# Designing a minibinder for a Bacteroidota DUF6970 protein

Target, a DUF6970 domain-containing protein from Bacteroidota (possibly one domain of it): MKRYIILIIGLSIVYISSCQKLNIEKGTPKCITSLIKDFDNSQNCMDSVNVKKYSFQGKIVYVFNPGICGADMTSEVVDYNCNSLGFLGGISGNTIINCEDFSHAKFESVTWEKK

Starting design, a 94-residue minibinder: SLEKFLSLVDDEDIRRLFRYMYKYQGLSPSQKRYSEYIGKDIVDFFERIKSKFSDKKERKKIKKAFEKMLKEFEKNGANPHVISAIKKIIKLLD

Here is the predicted structure of the unmutated complex.
Amino acid sequence: MKRYIILIIGLSIVYISSCQKLNIEKGTPKCITSLIKDFDNSQNCMDSVNVKKYSFQGKIVYVFNPGICGADMTSEVVDYNCNSLGFLGGISGNTIINCEDFSHAKFESVTWEKK
Amino acid sequence: SLEKFLSLVDDEDIRRLFRYMYKYQGLSPSQKRYSEYIGKDIVDFFERIKSKFSDKKERKKIKKAFEKMLKEFEKNGANPHVISAIKKIIKLLD
């Protein structure tokens, strides 16, 4: 079962990789998918680069994590309409988005991760 | 060079801030939201650490270091939000 599913997914990924398709979570807004494509192309880091979906202040938001290859890295928080809500981290270690600590956000899923 | 500015100060938080500003000095202003955040982030970090610089002589030394960095960054056409952040920090140092 697990090996059979991995083999089928692996074959599909190989064909999609030959066509340069990203593995983005189904149901992701098109504008977020476009931002992920641009983000993937702009990131040189290959370690812990991803986009994660959260529920925050009653809305779905996406956190764009640039990985752990540098010090004081920043993660942009984007709403489901692709409006920037601000940035987490940086040298100040910011945790506040829209007047609330982002630690209150509920993790939902990994929308995409760089391989 | 960054090493020149690091040698002007003894405080590790100020040195960390200098490295951060040097990293982003060339950030394109066309990345408007990111550029604005970086400028704000620099000032916010300084605001958090400034209370430890109660000694007038130390503040003057740090202020002079920022003034030299400002002069170099302006000469090199650095990101305007980084430049603005340095100017704000200089005012906070008297």

## The site

The site on the target consists of the strand residues T74 and F87 and the loop residues A71–M73, S84 and G89–N94. Every structure and binding effect described here is a computed estimate, and none has been tested experimentally.

The starting binder meets this surface with two helices. On helix 2, R16 forms a salt bridge with target D72, and K23 hydrogen bonds to the backbone of target A71. Binder R16, L17 and Y20 gather around target I91, with Y20 also reaching target D72 and G90.

On helix 3, R33 lies against target S84. Binder Y34 and Y37 both rest on target F87 and hydrogen bond to target T74 and the G89 backbone, respectively. Further along, binder D41, F45 and R48 engage the target's G90–S92 loop.

Substitutions always refer to the binder, and each variant is made from the best design so far and compared with it.

## Contacts with target S84 and the G90–S92 loop

R33->K is predicted to improve binding greatly, and it is carried forward. The arginine rests against target S84, whereas the lysine hydrogen bonds to that residue's backbone. Both are positively charged, so the gain may come from shedding the bulky guanidinium group, and the new bond need not be the cause.

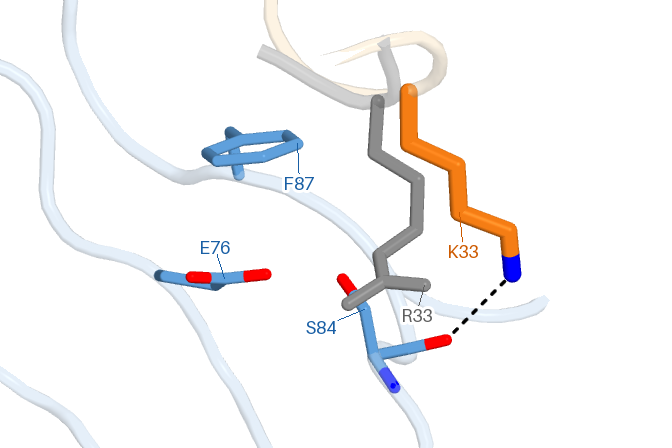
R33->K beside target E76, S84 and F87, with the old side chain in gray, the new one in orange and target residues in blue. Each close-up shows one of several predicted models, with close polar atoms joined by dashes; a bond that most other predictions lack is treated as absent in the text.

With Y20->N and D41->Q together, the variant ranks lower. Binder N20 hydrogen bonds to target D72 and still touches I91, but lacks the tyrosine's packing against D72 and G90. Binder Q41 keeps the bonds to the target's I91 and S92 backbone and adds one to that of G93, while binder Y37 and F45 also gain contacts. These additions may not make up for a lost ring and a lost charge, though the two substitutions cannot be judged separately here.

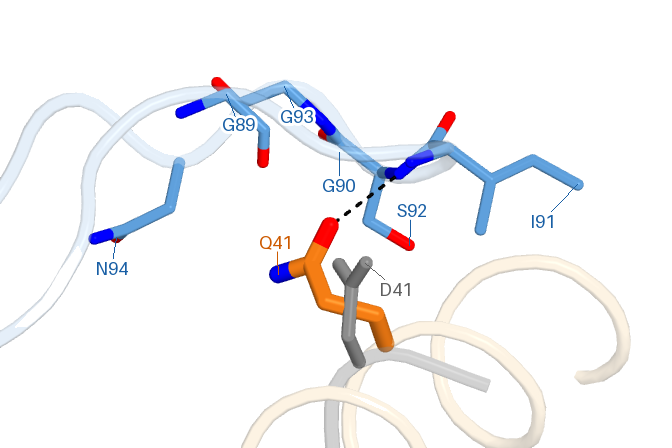
D41->Q with target residues G89 through N94.

Predicted affinity falls sharply with D41->E. Like the aspartate, the glutamate hydrogen bonds to the backbone of target I91 and S92 and to the S92 side chain, and it adds packing against I91. The contacts do not explain the drop. One possibility is that the longer side chain must strain to put its carboxylate in the same place.

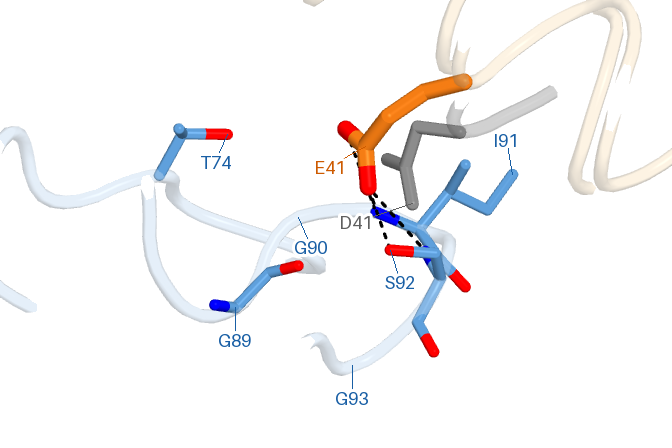
D41->E with target T74 and G89 through G93.

## The binder's C-terminus, helix 2 and position 33

D94->N leaves predicted binding about the same and is not kept. This is the binder's C-terminal residue, and neither side chain makes a lasting contact with the target, so its charge appears to matter little.

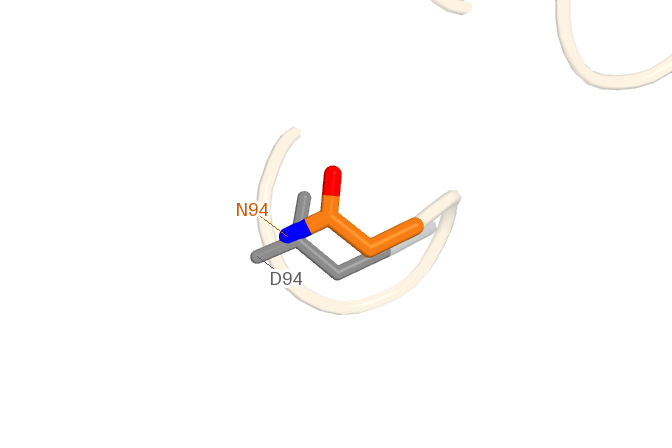
D94->N on the binder, with no target residue near enough to be drawn.

The helix 2 pair F18->L and Y24->H is expected to help, and both substitutions join the best design so far. Position 18 has no consistent target contact before or after, and H24 loses the tyrosine's faint touch on target T74. The contacts offer no clear explanation. An effect on how the binder's helices settle is possible, but neither substitution can be credited alone.

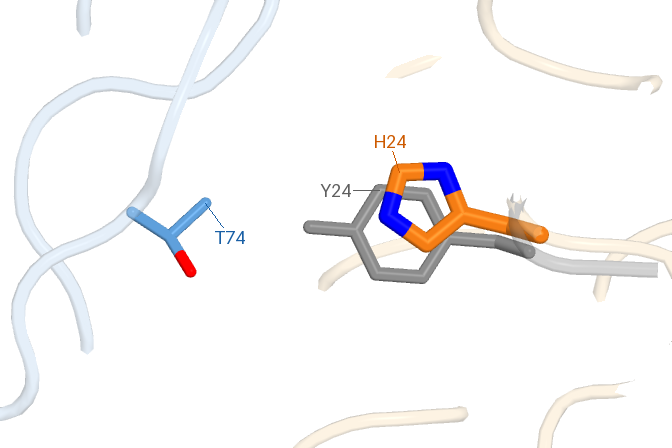
Y24->H near target T74.

K33->L makes no appreciable difference to the ranking, so the lysine stays. In this comparison, both side chains only graze target S84 and F87. Leucine has no charge and no side-chain hydrogen bond donor, which suggests that the earlier gain owes more to removing arginine than to anything specific to lysine.

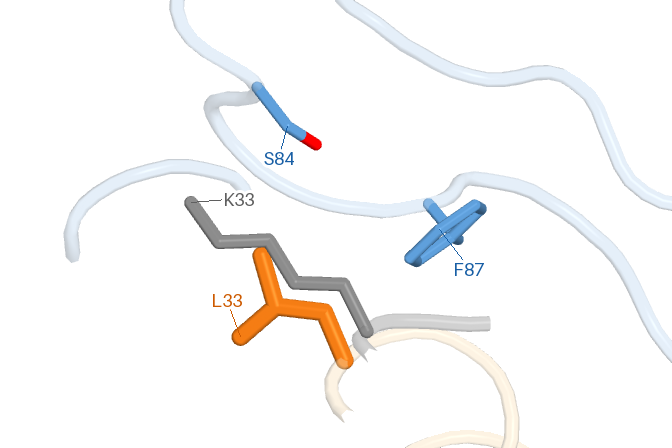
K33->L beside target S84 and F87.

For L17->Q, the prediction is a severe loss of binding. The helix 2 leucine makes a hydrophobic contact with target I91, and with glutamine the binder can no longer be placed reliably on the target. A polar amide is probably a poor partner for isoleucine, since it would give up contact with water without finding a hydrogen bond in return.

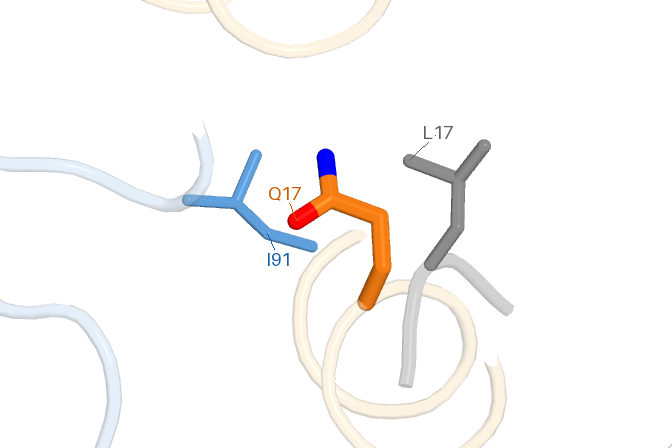
L17->Q near target I91, with the variant laid onto the earlier design's pose.

## Helix 3 along target F87 and S92

R48->A is expected neither to help nor to hurt, and it is not adopted. The arginine lies against target S92 and hydrogen bonds to its backbone, while alanine makes no lasting contact. The bond seems to add little, perhaps because holding a long, flexible side chain in place costs about as much as the bond returns.

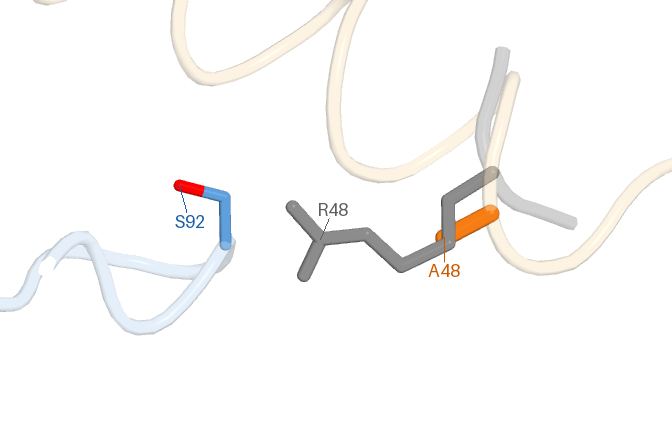
R48->A near target S92.

Y37->F ranks higher and becomes part of the best design so far. Both rings sit against target T74, F87 and N94, and only the hydrogen bond from the tyrosine hydroxyl to the target's G89 backbone disappears. That bond may not repay the cost of stripping water from the hydroxyl, whereas phenylalanine gives the same packing without that cost.

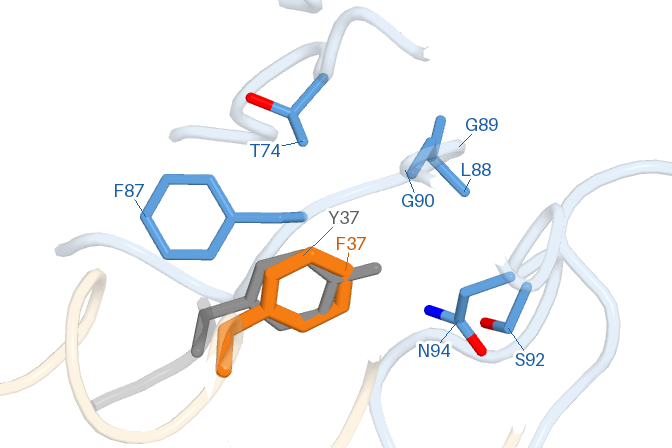
Y37->F among target T74, F87, L88, G89, G90, S92 and N94.

D41->E, now in a design carrying L18, H24 and F37, is again predicted to impair binding, though less severely. The glutamate keeps the aspartate's hydrogen bonds and adds packing against target S92, but binder F45 loses its own contact with that serine. The extra methylene may shift the loop relative to helix 3.

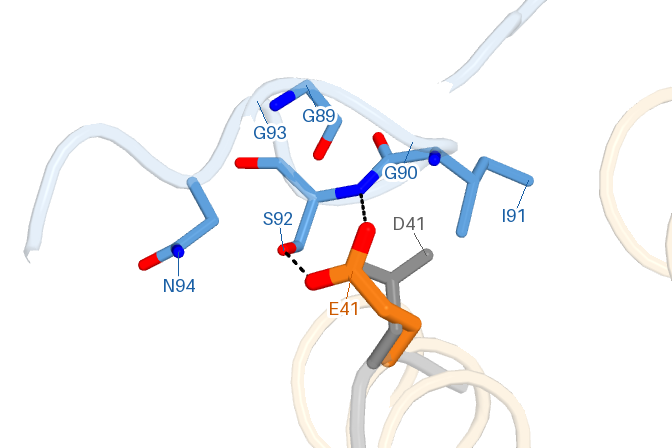
D41->E with target residues G89 through N94.

Predicted affinity holds steady with R48->K, and the arginine is retained. Lysine keeps the hydrogen bond to the target's S92 backbone but no longer lies against the residue. Together with the alanine result, this marks position 48 as tolerant.

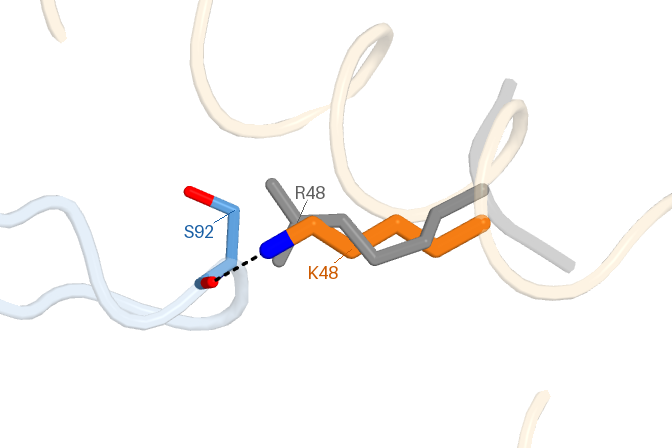
R48->K near target S92.

F37->L is expected to hurt badly. Leucine still meets target F87 and picks up G86, but loses T74 and N94. The interface also shifts: binder K33, Y34 and I38 gain contacts with target S84, E76 and F87, respectively, while binder D41 loses its packing against target G90 and binder F45 against target S92. Hydrophobicity alone appears insufficient here, and a broad, flat ring may be needed to seat the helix.

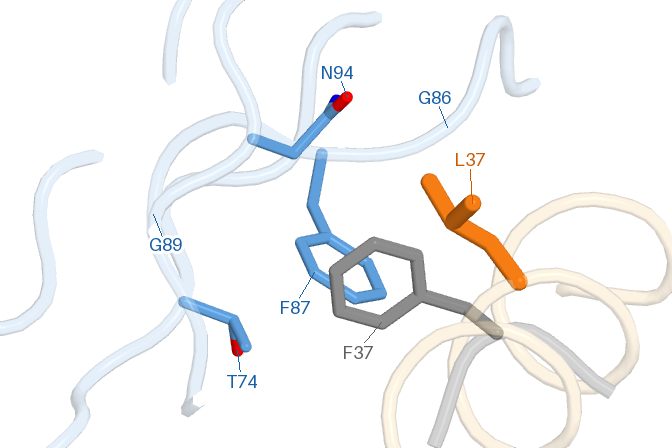
F37->L among target T74, G86, F87, G89 and N94.

The variant combining R16->Y and F37->K ranks far lower. Modeling gives it no dependable binding position, so its contacts cannot be described. Tyrosine at 16 cannot form the salt bridge with target D72, and lysine at 37 brings a charge to where a ring lay against target F87. Either change, or both, could be responsible.

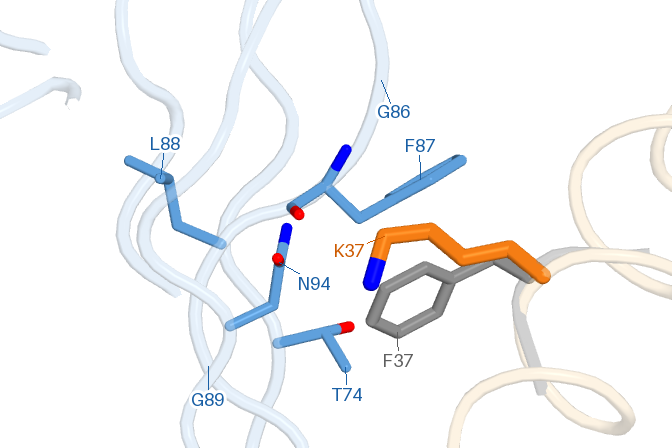
F37->K near target T74, G86 through G89 and N94, with the variant laid onto the earlier design's pose.

F37->V causes a steep fall in predicted affinity. Of the ring's partners on the target, T74, F87 and N94, valine reaches only F87. As with leucine, the side chain seems too small to span the patch, and valine's branching near the backbone also suits a helix poorly.

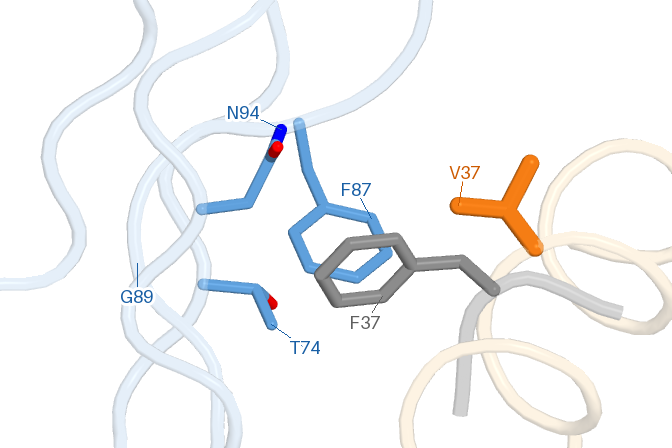
F37->V among target T74, F87, G89 and N94.

Together, D41->H and F45->Q are predicted to impair binding heavily. The pair removes both the carboxylate that hydrogen bonds to target I91 and S92 and the ring that covers those same residues. No trustworthy bound structure emerges, and this variant cannot show how much each loss contributes.

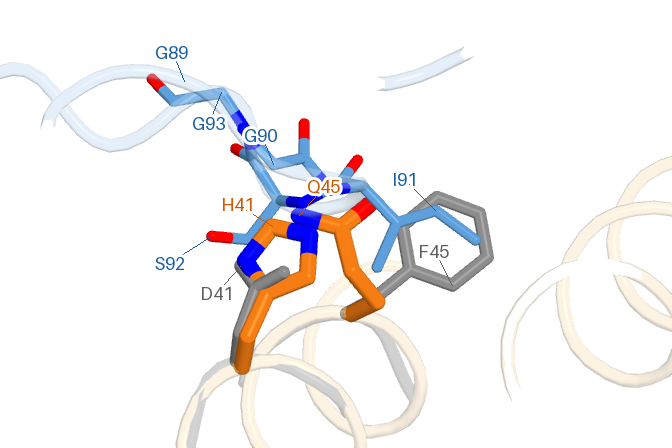
D41->H and F45->Q near target G89 through G93, with the variant laid onto the earlier design's pose.

D41->W ranks far below the best design so far. Here too, the binder's placement on the target is uncertain. The aspartate sits against target G90, where it can accept hydrogen bonds from the loop backbone. Tryptophan cannot take over that role and is probably too large for the space.

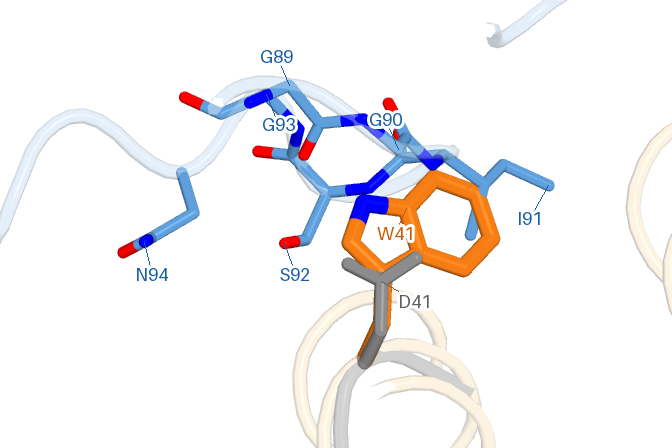
D41->W near target G89 through N94, with the variant laid onto the earlier design's pose.

## Positions 33, 45 and 47 on helix 3

With K33->Q, predicted binding is essentially unchanged, and the lysine remains. In this comparison, lysine hydrogen bonds to the target's S84 backbone, while glutamine only brushes target S84 and F87. As the leucine variant suggests, neither that bond nor the positive charge seems necessary.

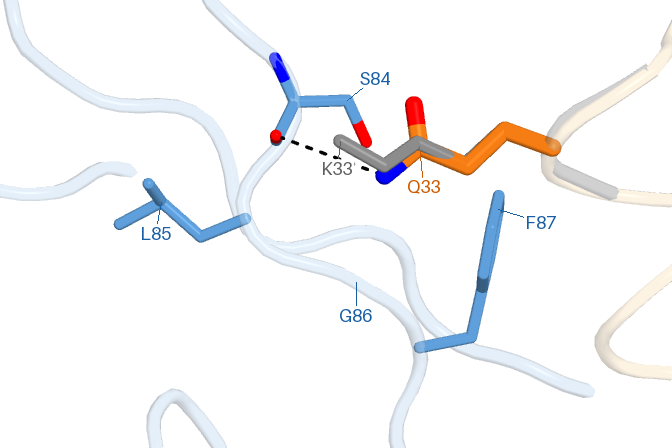
K33->Q beside target S84, L85, G86 and F87.

F45->Q on its own is expected to hurt a great deal. Phenylalanine covers target I91 and S92, but the glutamine variant docks differently, with Q45 just skimming target K52. The ring probably helps hold the binder at this site by shielding target I91 from water. This substitution could account for the poor result of its pairing with D41->H, leaving the histidine's own effect unknown.

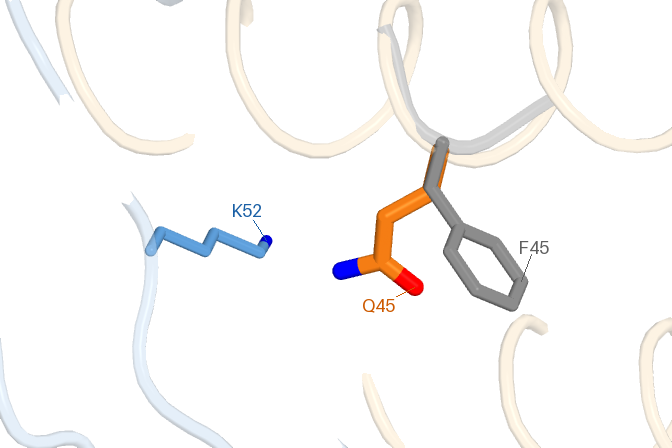
F45->Q near target K52, with the old binder laid onto the new pose.

E47->K ranks about level with the best design so far and is not carried forward. Neither side chain has a persistent target contact, which likely explains why even a charge reversal is tolerated.

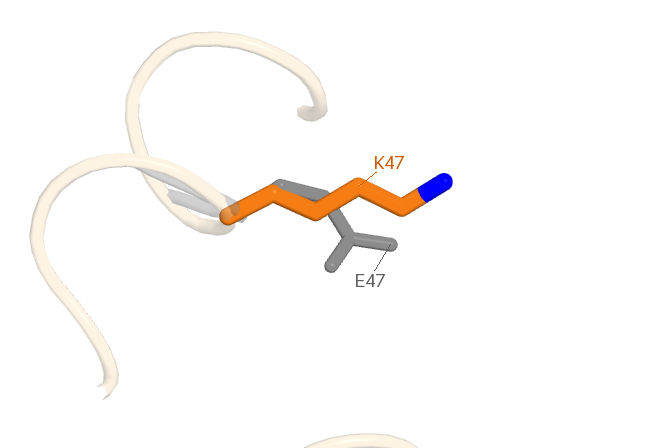
E47->K on the binder, with no target residue near enough to be drawn.

## The resulting design

The best design overall carries F18->L, Y24->H, R33->K and Y37->F. It ranks far higher than the starting design, and its interface is predicted with confidence.

Final sequence: SLEKFLSLVDDEDIRRLLRYMYKHQGLSPSQKKYSEFIGKDIVDFFERIKSKFSDKKERKKIKKAFEKMLKEFEKNGANPHVISAIKKIIKLLD

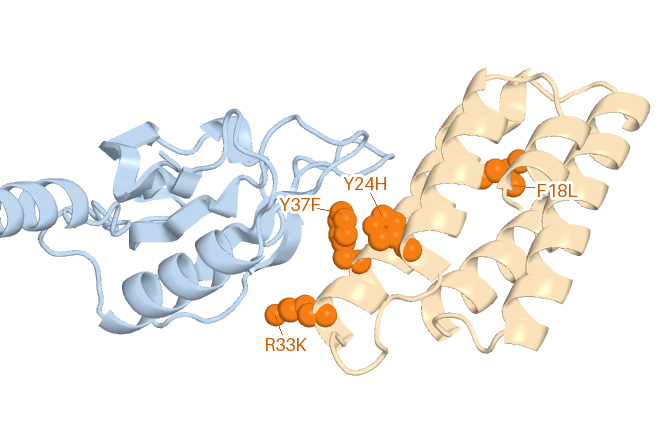
The whole final complex, with the target in pale blue, the binder in pale orange and the side chains that differ from the start as orange spheres.

## What this target wants from a binder

The predictions favor nonpolar cover for target I91, supplied by binder L17 and F45, with glutamine highly unfavorable at either position. At binder position 41, they favor a short aspartate that hydrogen bonds to the target's I91–S92 backbone and the S92 side chain. Even glutamate ranks lower there, and tryptophan far lower.

The target patch of T74, F87 and N94 is best served by an aromatic ring at binder position 37, with phenylalanine ahead of tyrosine and both leucine and valine far behind phenylalanine. Binder R16, Y20, K23 and Y34 keep their contacts in the final model and are reasonable to retain, although none is tested alone. L18 and H24 are favored as a pair.

At binder position 33, lysine is strongly preferred to arginine, and leucine or glutamine does about as well as lysine. Binder positions 47, 48 and 94 tolerate the changes tried. Overall, the predictions favor close fit around target F87 and the G90–S92 loop over extra hydrogen bonds, and they argue against polar replacements at binder positions 17 and 45, a smaller side chain at 37 or a longer one at 41.